# Substitutions in a minibinder against CheW

The target is chemotaxis protein CheW from an unclassified Novosphingobium.

Target sequence: MNATSFRTAKAIEGRMLTFDIGSEAFAIRADCVREILEVPHVTHVPGAPAFVNALINVRGTVAPLTDLRIAFSLDSAKHNEDTRVIVIEELIHETRETIAILADKVNDVCELDGGQVEQAPAIGTRWRPELIEGIGRKGDRFVIVPDIARIMGEYVS

Starting binder: SLLEIYIQKFAEFIDEEDDDNKEKIKELKEIGEELLKEIEKDKNFKNPSFIAFYVRVFLRELEKFQ

Predicted complex (target, then binder):
């Protein structure tokens, strides 16, 4: 125990689903994940913002298919046989709503190292820190934990 | 469901150069307005925030085709 060292970290409880978008690793709480699919048929919505301009049907539920690449200004990556759609439930305006997230590859269900994340710095990152719950580690990689509800809330109001 | 019908009809409208465009616009507007009312009163409506957002996008797009 490092009794003499205090860090600006917060606990992030439970198992996380890790996945890649471009060269960046992401994680979301596994208990919000409902299923992981190959990319299904996508219906495009003219006039919607690019981040939310696609819909899928998951067993009768119509949900937005989102690409975090847009929210985080990440580099393009080629779709491949590893590309997946992660279907989650999130609390949006006091209701549990279904959202789908495009991932270049789904990796693992695990706990982040130390069971904690650090706050994203306000300076020195190209990402909006308010869209990130925190930055953790898995092995030698930094892992971004996005605030999905906050990101989606900016588009639906 | 009315939502599934609406999505299908809107997709068809966008994909086609429709012979009876005027009639389709009117139908889509009526369905969209009814969907917004259903979302307001049905507490079991699935994905109400997202669906209301998309219906409003669709209604706005329809104004461009008048």
């Amino acid at each position: 125990m490092n009794a003499t060292s205090f860090r600006t970290a917060k606990a992030i409880e439970g198992r996380m689903l890790t996945f890649d978008i471009g060269s960046e690793a992401f994680a979301i709480r596994a208990d919000c994940v409902r299923e992981i699919l190959e990319v299904p048929h996508v219906t495009h919505v003219p006039g919607a913002p690019a981040f939310v301009n696609a819909l899928i049907n998951v067993r009768g539920t119509v949900a937005p298919l989102t690409d975090l690449r847009i929210a985080f200004s990440l580099d393009s990556a080629k779709h491949n046989e590893d590309t997946r759609v992660i279907v989650i439930e999130e609390l949006i305006h006091e209701t549990r709503e279904t959202i789908a997230i495009l991932a270049d590859k789904v990796n693992d269900v695990c706990e982040l190292d130390g069971g904690q994340v650090e706050q994203a710095p306000a300076i020195g990152t190209r990402w909006r820190p308010e869209l990130i719950e925190g930055i953790g580690r898995k092995g030698d990689r930094f892992v971004i934990v996005p605030d999905i509800a906050r990101i989606m809330g900016e588009y639906v109001s | 469901s009315l939502l599934e019908i609406y999505i299908q009809k809107f997709a068809e409208f966008i994909d086609e150069e429709d012979d009876d465009n005027k009639e389709k616009i009117k139908e889509l507007k009526e369905i969209g307005e009814e969907l917004l009312k259903e979302i307001e009163k049905d507490k079991n409506f699935k994905n109400p925030s997202f669906i209301a957002f998309y219906v409003r996008v669709f209604l706005r797009e329809l104004e461009k085709f008048q």

All structures and binding effects here are inferred by computation, not observed in experiments.

## 1. p.Asn47Asp and p.Glu61Lys

Binder Asn47 hydrogen-bonds to the backbone of target Val62 and Thr98, while Glu61 rests against target Pro46 and Gly47. Is this variant predicted to outperform the starting design?

No, it underperforms badly, and the starting design stays. The complex has no reliable predicted arrangement. Aspartate lacks asparagine's hydrogen-bond donor and may repel nearby target Glu97, though either substitution could be responsible.

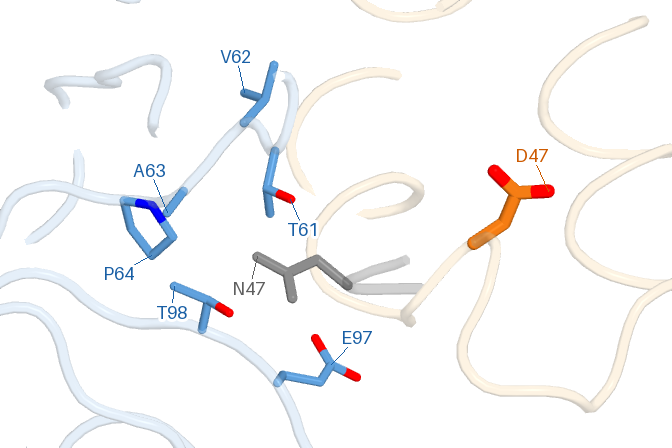
p.Asn47Asp laid onto the earlier pose near target Val62, Glu97 and Thr98, with the old side chain gray, the new one orange and target residues blue. Each close-up shows one of several predicted models, with close polar atoms joined by dashes; the text counts only contacts that most of the models share.

## 2. p.Lys41Gly and p.Ser49Arg

Binder Lys41 has no lasting target contact, and Ser49 hydrogen-bonds to target Glu97. How does this variant stack up against the best design so far?

It comes out ahead in predicted binding, and both substitutions are kept. Gly41 makes no steady contact, but Arg49 reaches target His93, Thr95 and Val156 while retaining a backbone bond to Glu97. That longer reach may explain the gain, although the two effects are not separated.

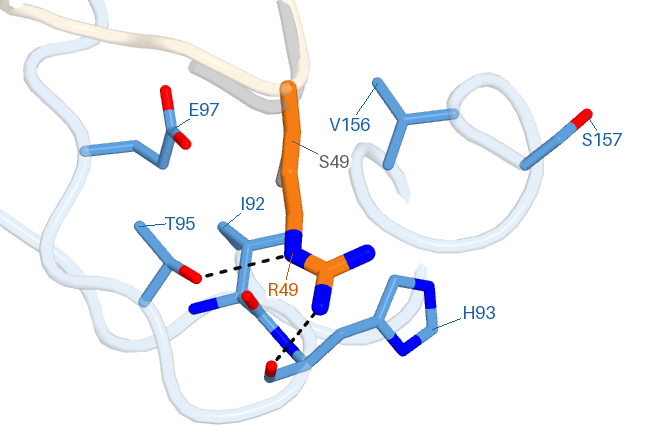
p.Ser49Arg among target His93, Thr95, Glu97 and Val156.

## 3. p.Ile31Phe and p.Asp42Arg

Neither binder residue steadily touches the target at this stage. Might this variant be expected to bind more poorly?

Yes, poorer binding is expected, and it is set aside. The new side chains also make no lasting contact, so the contacts leave the decline unexplained.

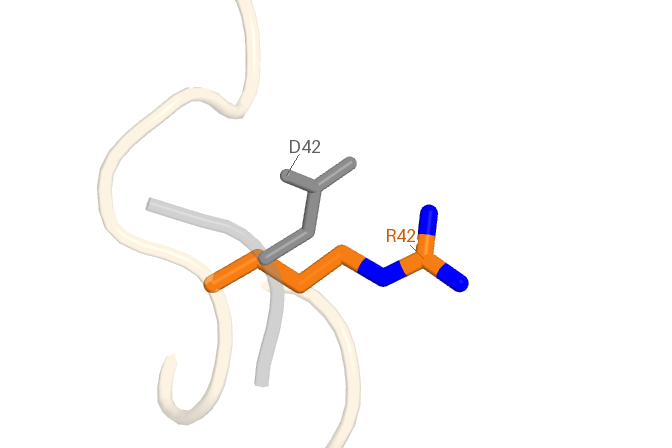
p.Asp42Arg, with no target residue close enough to draw.

## 4. p.Phe50Trp and p.Val57Arg

Binder Phe50 sits in a largely nonpolar pocket that includes target Pro64, Ile92, Ile99, Met152 and Val156. Val57 lies against target Gly47 and Ala48. What verdict would you give this variant?

Very unfavourable: predicted binding falls sharply, and it is dropped. No dependable pose emerges. Either larger side chain could crowd its site.

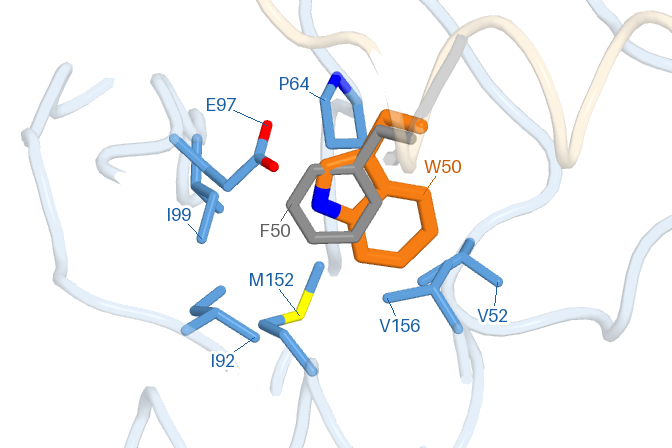
p.Phe50Trp beside target Pro64, Ile92, Ile99 and Met152.

## 5. p.Glu61Tyr

Binder Glu61, in the third helix, touches target Pro46 and Gly47. Should I expect this substitution to boost binding?

Yes, a boost is predicted, and it is carried forward. Tyr61 meets the same residues, and its ring probably suits their uncharged surface better than a carboxylate does. Elsewhere, binder Glu38 gains a hydrogen bond to target Thr43, and Arg49 a salt bridge to target Glu97.

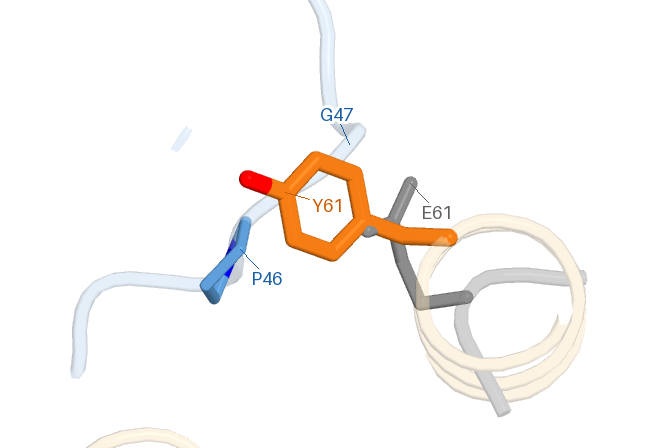
p.Glu61Tyr against target Pro46 and Gly47.

## 6. p.Leu28Ile

Binder Leu28, in the second helix, only grazes target Pro46. Suppose this substitution were present: would the design become a poorer binder?

Yes, a much poorer one by prediction, so leucine stays. Ile28 makes no steady contact, the binder shifts, and its Glu34 loses hydrogen bonds to target His41 and Thr43. Leucine's shape may help position this helix.

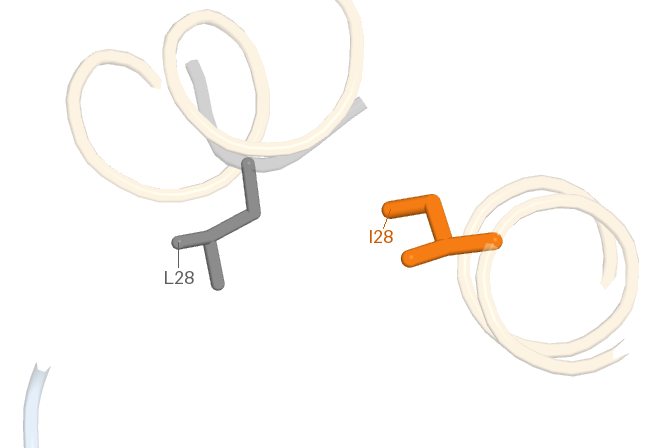
p.Leu28Ile, with the old binder laid onto the new pose and no target residue near enough to draw.

## 7. p.Arg49Trp and p.Phe50Tyr

Binder Arg49 bonds to target Ile92, Thr95 and Glu97, while Phe50 occupies the nonpolar pocket. Does this variant outperform the best design so far?

No, it is predicted to bind far worse and is discarded. Its placement on the target is uncertain. Tryptophan cannot form the salt bridge, and tyrosine may bury a hydroxyl unfavourably; either could matter.

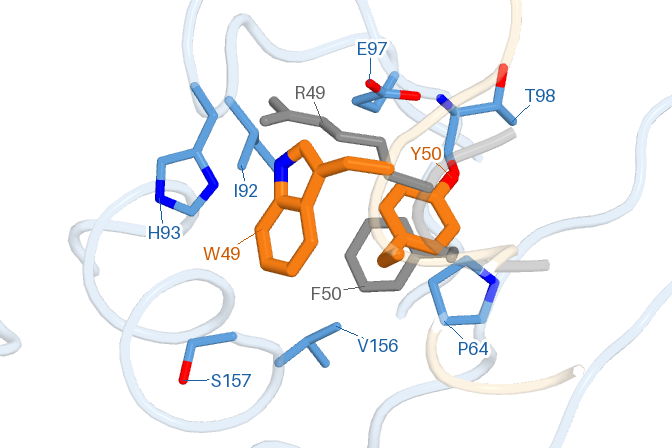
p.Arg49Trp and p.Phe50Tyr near target Pro64, Ile92, Glu97 and Val156.

## 8. p.Glu34Asp and p.Arg49Lys

Binder Glu34 hydrogen-bonds to target His41 and Thr43, and Arg49 to target Ile92 and Thr95, besides pairing with Glu97. How does this variant compare with the best design so far?

It falls far behind in predicted binding and is not kept. The pose moves and Asp34 loses contact. Lys49 still touches target Thr95, Glu97 and Val156, but bonds only through its backbone. Both charges are preserved, so reach and hydrogen-bond geometry probably matter at one or both sites.

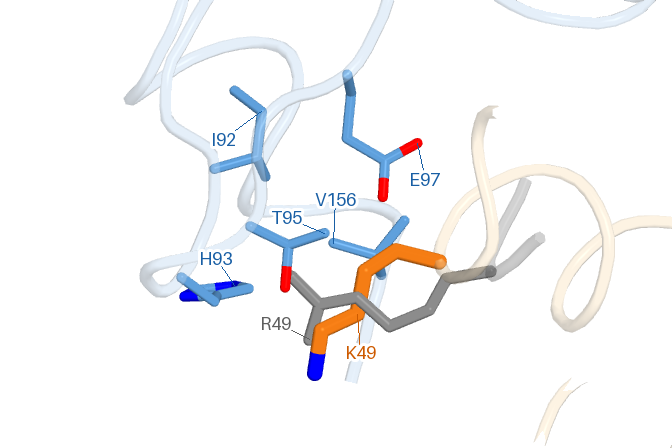
p.Arg49Lys near target Thr95, Glu97 and Val156.

## 9. p.Leu35Pro and p.Lys46Leu

Binder Leu35 brushes target Val45 and Leu55, and Lys46 leans on target Thr61. Might weaker binding be expected from this variant?

Yes, much weaker binding is expected, and it is rejected. No trustworthy complex is modelled. Proline probably disrupts the second helix, though Leu46 may contribute.

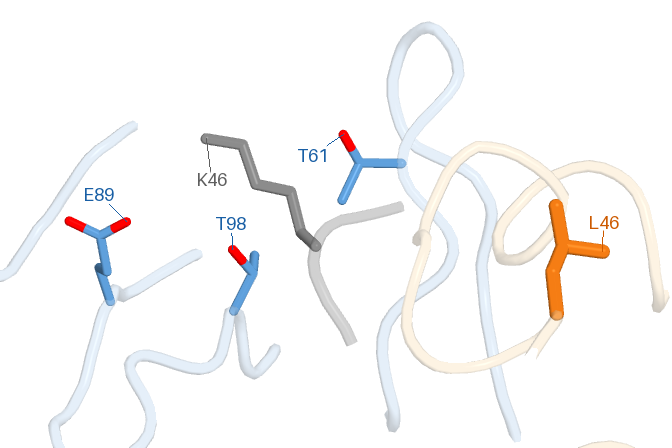
p.Lys46Leu laid onto the earlier pose near target Thr61, Glu89 and Thr98.

## 10. p.Asn47Leu and p.Pro48Tyr

Binder Asn47 bonds to the backbone of target Val62 and Thr98; Pro48 has no steady contact. What is the verdict on this variant?

Strongly unfavourable: computed binding drops steeply, and neither substitution is retained. The binder repositions, with Leu47 just skimming target Thr95 and Glu97, and Tyr48 making no lasting contact. As in variant 1, losing the amide is a plausible cause, but it is not tested alone.

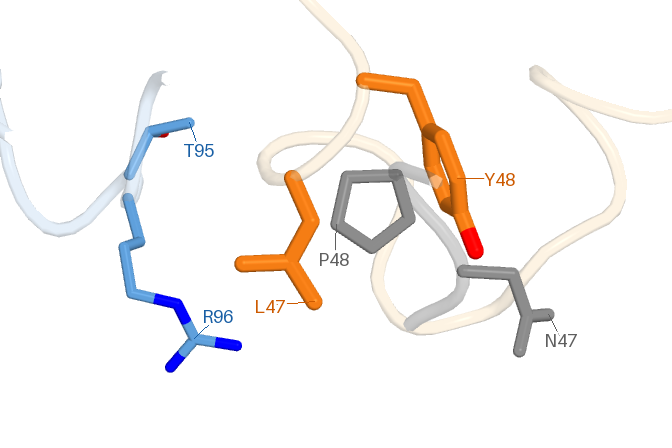
p.Asn47Leu and p.Pro48Tyr near target Thr95 and Arg96, with the old binder laid onto the new pose.

## 11. p.Asp42Thr and p.Asn44Gln

In the binder's loop, Asp42 now hydrogen-bonds to the backbone of target Val62, and Asn44 bonds to target Arg59, Gly60 and Thr61. Should I expect a boost from this variant?

No, expect a large decline in predicted binding; it is set aside. Both positions lose their contacts. The replacements are polar too, which suggests that the loop needs a precise side-chain fit.

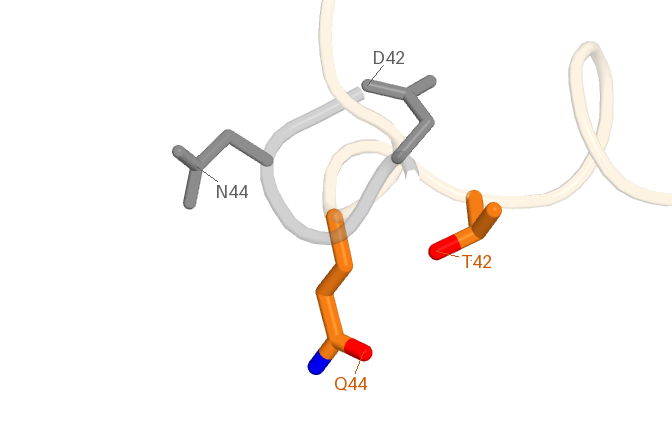
p.Asp42Thr and p.Asn44Gln, with the old binder laid onto the new pose and no target residue within drawing range.

## 12. p.Asp20Thr and p.Glu38Leu

Binder Asp20 has no steady target contact, while Glu38 hydrogen-bonds to target Thr43 and touches Leu55. With these substitutions, would the design become a poorer binder?

No, it is predicted to be a better one, and both are adopted. Leu38 nestles against target Thr43, Leu55, Asn57 and Val62. Broader nonpolar packing probably outweighs the lost hydrogen bond, although Thr20, still without contacts, could contribute.

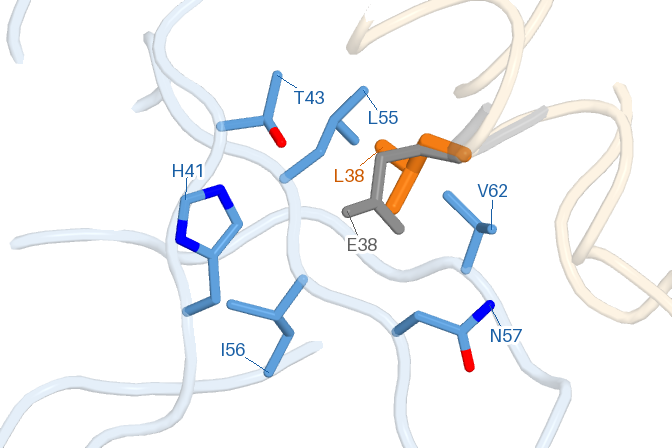
p.Glu38Leu among target Thr43, Leu55, Asn57 and Val62.

## 13. p.Leu28Phe and p.Lys43Glu

Binder Leu28 lightly touches target Pro46, and Lys43 shares a backbone hydrogen bond with target Gly60. Does this variant bind better than the best design so far?

No, it underperforms in the prediction and is dropped. Glu43 keeps the backbone bond, while Phe28 makes no steady contact. The contacts explain little, though a shape preference at position 28 would agree with variant 6.

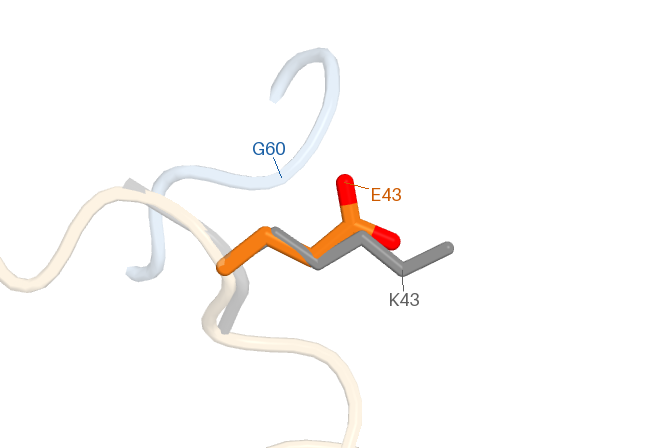
p.Lys43Glu beside target Gly60.

## 14. p.Asp42Arg

Binder Asp42 touches target Val62 and bonds to its backbone. Where does this variant stand against the best design so far?

Far behind in predicted binding, so aspartate stays. Arg42 makes no steady contact, the pose changes, and binder Ile31 and Glu34 lose hold of target Pro46 and His41, respectively. The short carboxylate seems to anchor the loop.

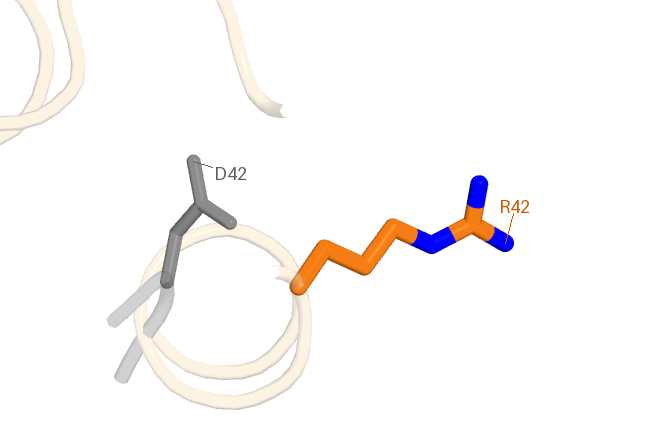
p.Asp42Arg, with the old binder laid onto the new pose and no nearby target residue to draw.

## 15. p.Ile31Phe

Binder Ile31 now rests on target Pro46. Might this variant be expected to bind less well?

Yes, far poorer binding is expected, and isoleucine remains. Phe31 touches more of the target, from Thr43 through Pro46, but binder Glu34 loses its packing against target His41. The ring may be too bulky for the helix to sit properly.

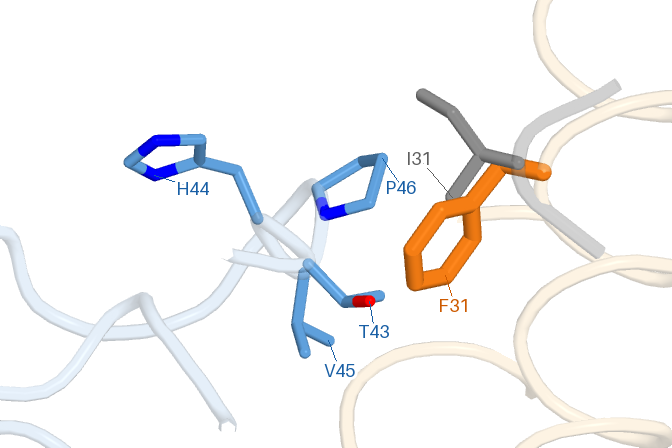
p.Ile31Phe against target Thr43, His44, Val45 and Pro46.

## 16. p.Lys46Glu and p.Phe50Ala

Binder Lys46 touches target Thr61 and forms a salt bridge with Glu89; Phe50 fills the nonpolar pocket. What verdict does this variant earn?

Neutral: predicted binding is about flat, and the best design so far stands. Ala50 touches only target Pro64, while Glu46 pairs with target Arg34 and hydrogen-bonds to Thr98. These new bonds may offset the lost packing, or Phe50 may matter less than its contacts suggest.

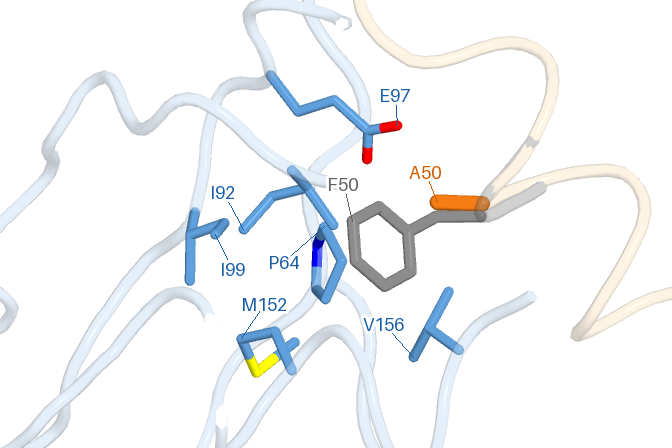
p.Phe50Ala near target Pro64, Ile92, Ile99 and Met152.

## 17. p.Asp42Glu

Binder Asp42 holds the backbone of target Val62 through a hydrogen bond. Should I expect glutamate here to boost binding?

No, a decline is predicted, and it is not kept. Glu42 loses the contact and the binder shifts. Since the charge is unchanged, aspartate's shorter length probably matters.

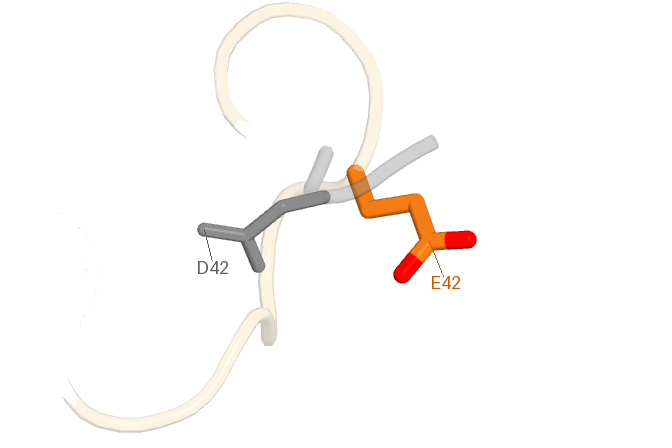
p.Asp42Glu, with the old binder laid onto the new pose and no target residue close enough to show.

## 18. p.Lys26Glu and p.Ile31Phe

Binder Lys26 has no lasting target contact, and Ile31 sits against target Pro46. Suppose both substitutions were present: would binding be poorer?

Yes, it is predicted to be poorer, and the variant is discarded. Glu26 makes no steady contact. Phe31 again spans target Thr43 to Pro46, while binder Glu34, Leu38 and Phe58 each lose some packing, consistent with crowding by the ring.

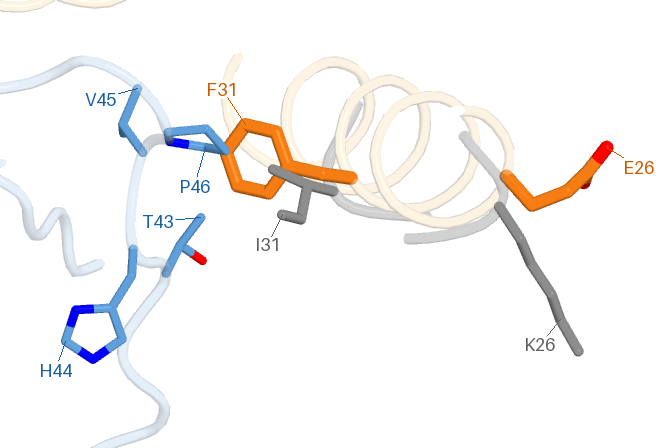
p.Lys26Glu and p.Ile31Phe, with target Thr43, His44, Val45 and Pro46 drawn.

## Which design is best overall?

Variant 12, carrying p.Asp20Thr, p.Glu38Leu, p.Lys41Gly, p.Ser49Arg and p.Glu61Tyr, is predicted to bind far better than the start, with a confidently modelled interface.

Final binder: SLLEIYIQKFAEFIDEEDDTNKEKIKELKEIGEELLKLIEGDKNFKNPRFIAFYVRVFLRYLEKFQ

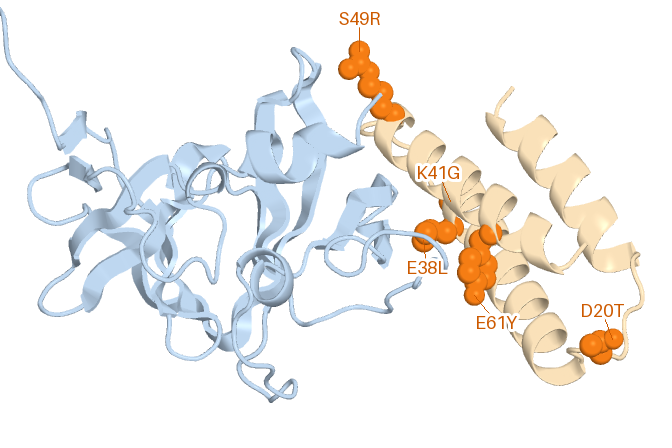
The final complex, with the target pale blue, the binder pale orange and side chains that differ from the start as orange spheres.

## What does this target want from a binder?

The predictions favor nonpolar packing of the right size: binder Ile31 and Tyr61 on target Pro46, and Leu38 against target Leu55 and Val62. Binder Phe53, Tyr54, Val57 and Phe58 extend this surface. Phe50 fills the pocket by target Ile92, though alanine is tolerated alongside Glu46.

They also favor precisely fitting polar groups: binder Asp42, Asn44 and Asn47 along the target's backbone, Glu34 at target His41 and Thr43, and Arg49 near target Thr95 and Glu97. The evidence is firmest for Asp42, since the others change only in pairs.

The predictions argue against phenylalanine at binder position 31, replacing Leu28 or Asp42 even with close relatives, and, less certainly, extra bulk at 50 or 57 and proline within the second helix.